# Designing a nanobody against ribosomal protein uL29

The target was the bacterial large ribosomal subunit protein uL29.

Target sequence: MKNYELREMDIAELKLQLQELNRTMFNLRYQKITNRLENNLRIRDVRREIARVNTIITEKTKSVERKA

Starting nanobody, numbered sequentially along the chain: QVQLQESGGGLVQAGGSLRLSCAASGRTSGLVVMAWFRQTPGKEREFVAAIDLDVGFTLYADSVKGRLTISRGNAKNTVSLQMNVLKPDDTAVYYCAADSEDSDKPIGYWGQGTQVTVSS

Predicted structure:
């Protein structure tokens, strides 16, 4: 998902996206541990997406705190 | 560069309990999953349980659900396997395994194993 698409989501939507990405990551790591994962790049891509979502959540959280 | 050390194995009567522990040392900052496998002579290693070190998701082999529980220890790179209602079929060498986000191998690190023997 592109950064601009993530930035249009609110914090609640981003947290739901993060939950789904964490589930996806665990399933990929399980496949790797059981030697059923053909493409390790998928783990890297999901890890990077989790990092992007966390960064945007942090940015939105700081903007809300400043307004208070 | 990561060493895994299992402990807690031994001899126990059927129906008994054991708690295995595994501690990771060395360059542990990249570890993401820890798991337990077991092996009996003449058979391939069998997956037992895995835990995500960040979020804590767990997964179990069907053969052990409800009897064995994997958990994270107090230290960040320590896991335990609580083994209850043990059966003679649970007799095996139990291996701790770990994987890191930088590893290209299916599993990056293995411990030396700890023997669990369940007598009838």

All structures and outcomes described here are computed predictions, not experimental measurements.

## Round 1: T58I

T58I exchanged a hydroxyl-bearing side chain in the binder's CDR2 for a hydrophobic one. The starting design had no reliable pose, so Thr58 had no known partners. Relative to that design, the replacement made a predicted equivalent binder. The pose remained uncertain, and threonine stayed.

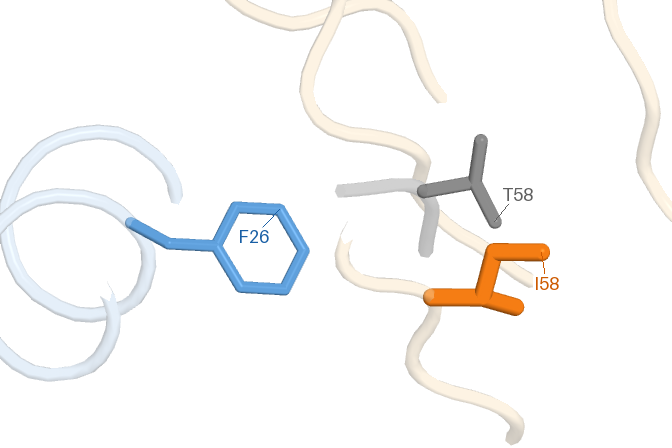
T58I near target Phe26, with the old side chain gray, the new one orange and target residues blue. Throughout, dashed lines are the polar contacts of just the one model drawn; only those that persist from model to model count as bonds in the text.

## Round 2: E101D, D104L, K105Y

In CDR3, whose contacts were unknown, E101D shortened an acid, while D104L and K105Y removed charges. There was reason to expect binding neither stronger nor weaker than before. No dependable pose emerged, and none of the replacements was kept.

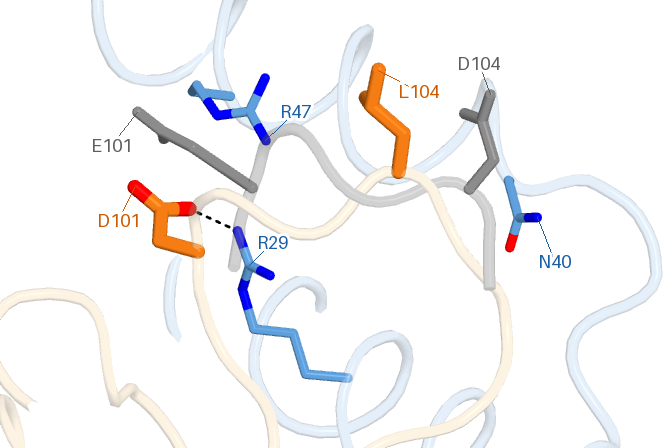
E101D and D104L with target Arg29, Asn40 and Arg47.

## Round 3: L59Y

L59Y put an aromatic ring in place of a CDR2 leucine with no established contacts. The variant's modelled binding resembled that of the best design so far, still the starting sequence. Tyrosine did not settle the pose and was dropped.

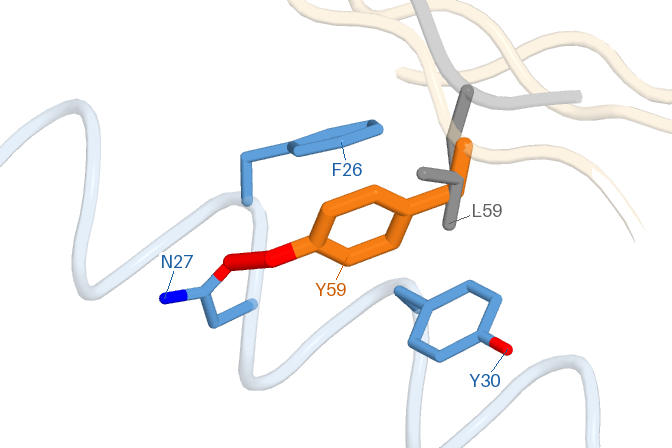
L59Y with target Phe26, Asn27 and Tyr30.

## Round 4: L59W

L59W placed a larger ring at the same position. This made an equivalent binder in the predictions, again without a trustworthy pose. Extra aromatic surface here was apparently not enough to define an interface, and leucine stayed.

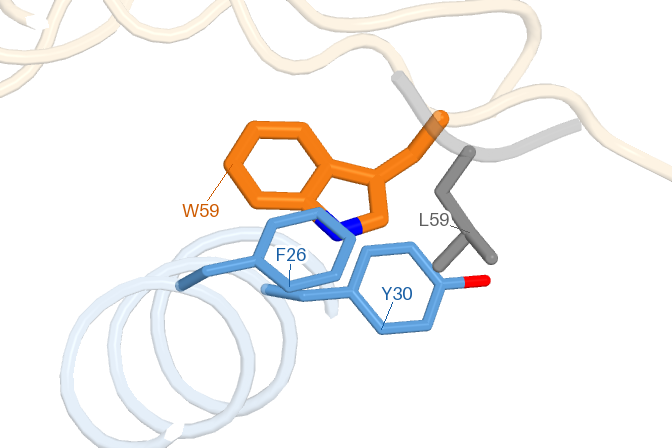
L59W with target Phe26 and Tyr30.

## Round 5: S103F

S103F made a small, polar CDR3 residue with no known partners large and hydrophobic. Binding was expected to be about as strong as before. The binder still could not be placed reliably, so serine remained.

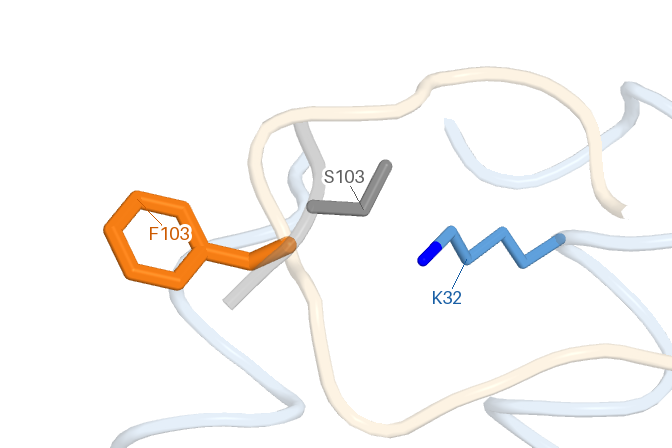
S103F with target Lys32.

## Round 6: D104E

D104E lengthened a CDR3 acid of unknown contacts while preserving its charge. Computed binding resembled that of the best design so far. The longer reach brought no convincing pose, and the replacement was set aside.

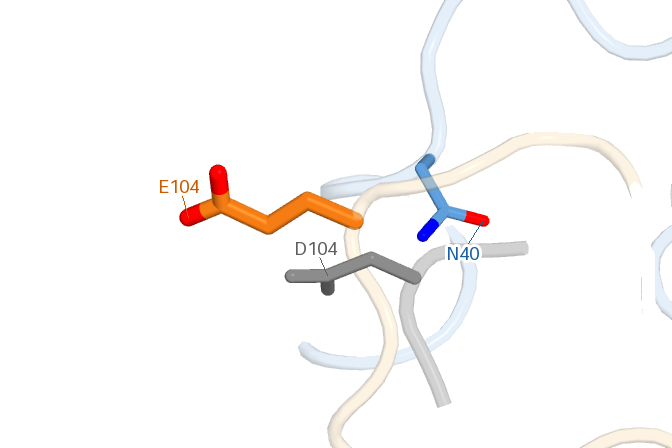
D104E with target Asn40.

## Round 7: T58M

T58M gave the unplaced CDR2 threonine's position a flexible, hydrophobic side chain. The result was a predicted equivalent of the starting binder. Like isoleucine, methionine left the pose unresolved and was not retained.

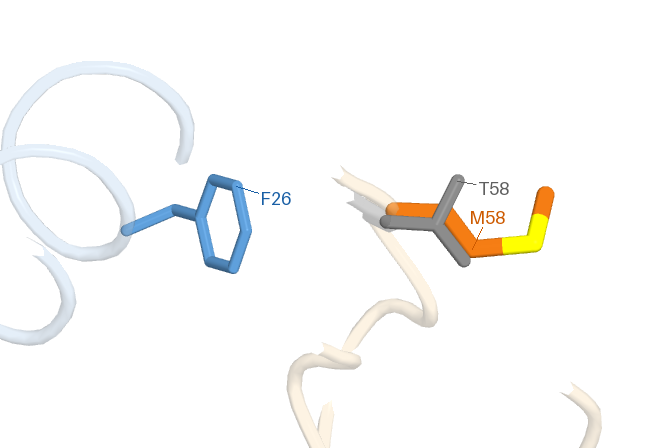
T58M with target Phe26.

## Round 8: V32P

V32P introduced a backbone-restricting proline into CDR1, where Val32 had no assignable contacts. There was no reason to expect stronger or weaker binding. The pose stayed uncertain, and the starting sequence remained the best design so far.

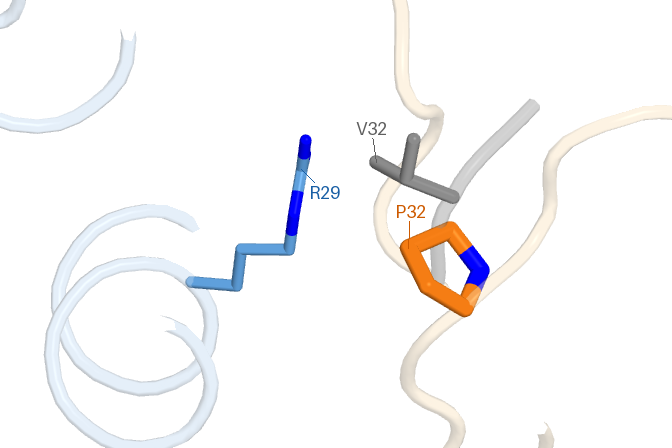
V32P with target Arg29.

## Round 9: V33I

V33I added one carbon to the neighbouring CDR1 valine, also without known partners. Predicted binding far surpassed that of the best design so far, and the replacement was carried forward.

A credible pose now appeared, with binder Ile33 against the target's helical residues Phe26, Arg29, Tyr30 and Ile33. Aromatic rings, an isoleucine and an arginine's aliphatic stem offer a largely nonpolar surface, which the longer side chain probably filled better than valine.

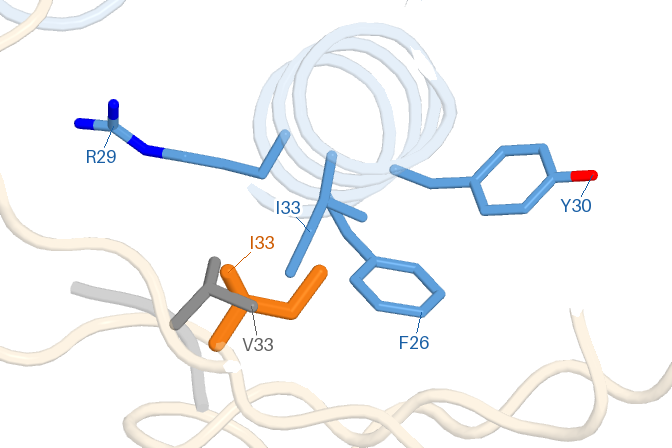
V33I with target Phe26, Arg29, Tyr30 and Ile33.

## Round 10: S103N

S103N replaced a CDR3 serine that now rested against target Ile43. Relative to the best design so far, it made a predicted equivalent binder and was not kept.

Asn103 instead formed a backbone hydrogen bond to target Lys32. Binder Asp54 gained a salt bridge with target Arg29, and binder Glu101 met target Arg47, but binder Phe47 lost target Thr34. These gains and losses may have cancelled.

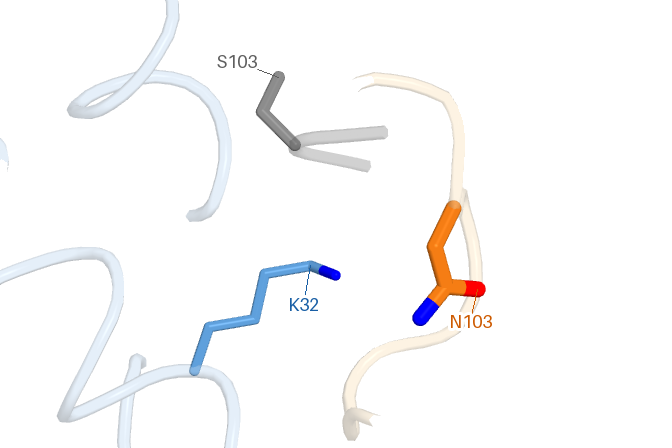
S103N with target Lys32, the old binder laid onto the new pose.

## Round 11: S103G

S103G removed the serine side chain at that same contact with target Ile43. Binding was expected to be much weaker, so serine stayed.

The variant had no reliable pose. Since asparagine was tolerated without touching Ile43, the lost contact seems an insufficient explanation. Glycine may have made CDR3 too flexible.

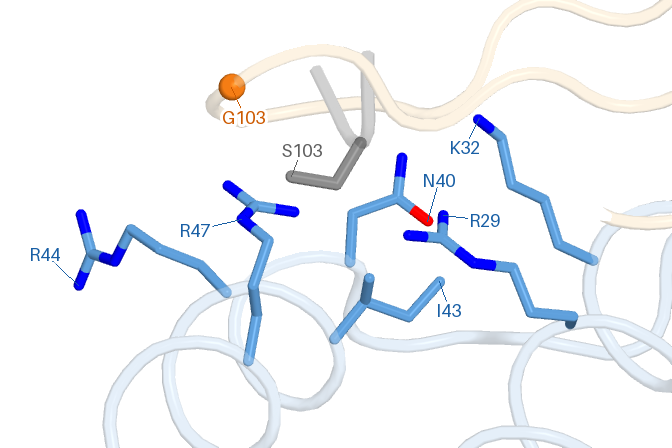
S103G laid onto the earlier design's pose, with target residues including Lys32, Ile43 and Arg47.

## Round 12: A50W

A50W greatly enlarged a CDR2 alanine that only grazed target Phe26. Modelled binding trailed far behind that of the best design so far, and the replacement was discarded.

The pose became uncertain. A light contact need not mean spare room, and tryptophan probably crowded the surface that binder Ile33 occupied.

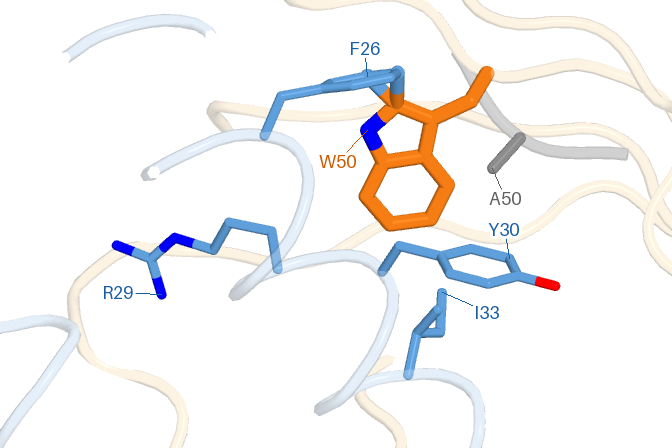
A50W with target Phe26, Arg29, Tyr30 and Ile33.

## Round 13: D102Y

D102Y put an aromatic ring in place of a CDR3 aspartate that made a backbone hydrogen bond to target Lys32. This made a far poorer binder in the predictions, and aspartate was retained.

No dependable pose survived. Tyrosine could in principle make a backbone bond too, so the contact alone does not explain the result. Aspartate may have supported the loop's shape or complemented the target's positive charge.

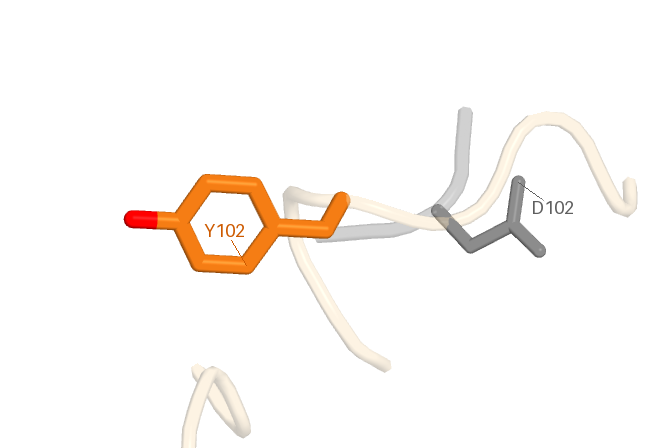
D102Y laid onto the earlier design's pose, with no target residue close enough to draw.

## Round 14: V32Q, A50F, V55N

V32Q changed a CDR1 valine lying against target Arg29. In CDR2, A50F enlarged the alanine brushing target Phe26, and V55N made the valine touching target Asn22 polar. There was reason to expect much weaker binding, and all were dropped.

The binder could no longer be placed confidently. Crowding at position 50 would fit the tryptophan result, but no single replacement could be blamed.

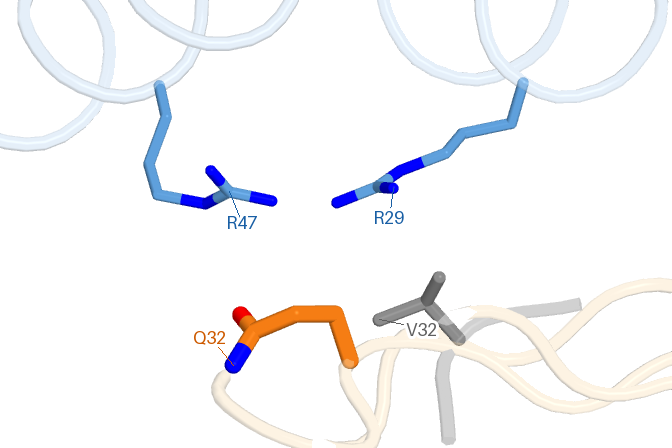
V32Q with target Arg29 and Arg47.

## Round 15: V55F

V55F gave the CDR2 position touching target Asn22 an aromatic ring. Computed binding far surpassed that of the best design so far, and Phe55 joined Ile33 in the design.

Phenylalanine still touched only Asn22, so no new partner explained the gain. Its broad, flat face may have covered that part of the helix more fully.

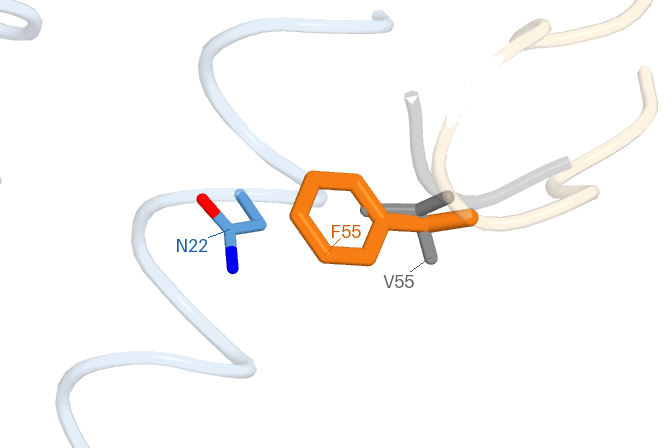
V55F with target Asn22.

## Round 16: V32H, D99L, P106I

V32H replaced the CDR1 valine against target Arg29. In CDR3, D99L removed an aspartate that formed a salt bridge with target Lys32, and P106I replaced a proline with no consistent target contact. Together they made a better predicted binder and were kept.

His32 still met target Arg29. Leu99 lay against target Arg29, Lys32 and Ile33, while Ile106 reached target Lys32, Asn40 and Ile43. Binder Glu101 gained contact with Arg29, and binder Ser103 a backbone hydrogen bond to target Arg47, although the two chains' Ile33 residues parted. Broader nonpolar packing may have outweighed the lost salt bridge, but the individual contributions could not be separated.

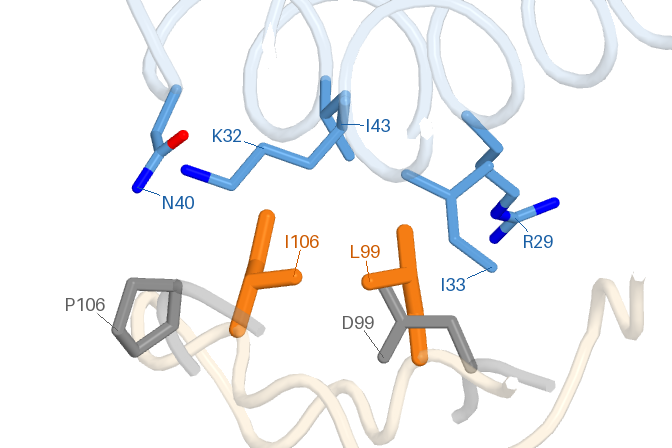
D99L and P106I with target Arg29, Lys32, Ile33, Asn40 and Ile43.

## The final design

The best design overall carried V32H, V33I, V55F, D99L and P106I. It had a confidently modelled interface and far stronger predicted binding than the start.

Final sequence: QVQLQESGGGLVQAGGSLRLSCAASGRTSGLHIMAWFRQTPGKEREFVAAIDLDFGFTLYADSVKGRLTISRGNAKNTVSLQMNVLKPDDTAVYYCAALSEDSDKIIGYWGQGTQVTVSS

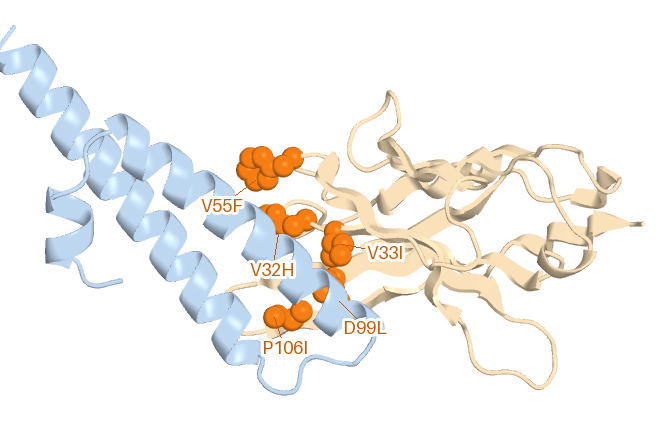
The final complex, with the target pale blue, the binder pale orange and side chains that differ from the start as orange spheres.

## What this target wants

The predictions favored hydrophobic coverage of the target's helical face. The clearest single gains came from isoleucine at binder position 33, against target Phe26, Arg29 and Tyr30, and phenylalanine at 55, against target Asn22. Binder Ala50, Asp52, Phe57 and Leu59 surrounded target Phe26, while framework Phe37 and Phe47 covered target Ile33, Thr34 and Tyr30 between them.

Around target Arg29, Lys32 and Ile43, the predictions favored His32, Leu99 and Ile106 in the binder, though only as a group. Polar CDR3 residues completed the modelled interface: Glu101 formed salt bridges with target Arg29 and Arg47, Ser103 made a backbone hydrogen bond to Arg47, and Asp104 touched target Arg44.

The predictions argued against bulk at binder position 50, tyrosine at 102 and glycine at 103. Replacements that made no difference before a pose existed said little about what the finished interface would tolerate.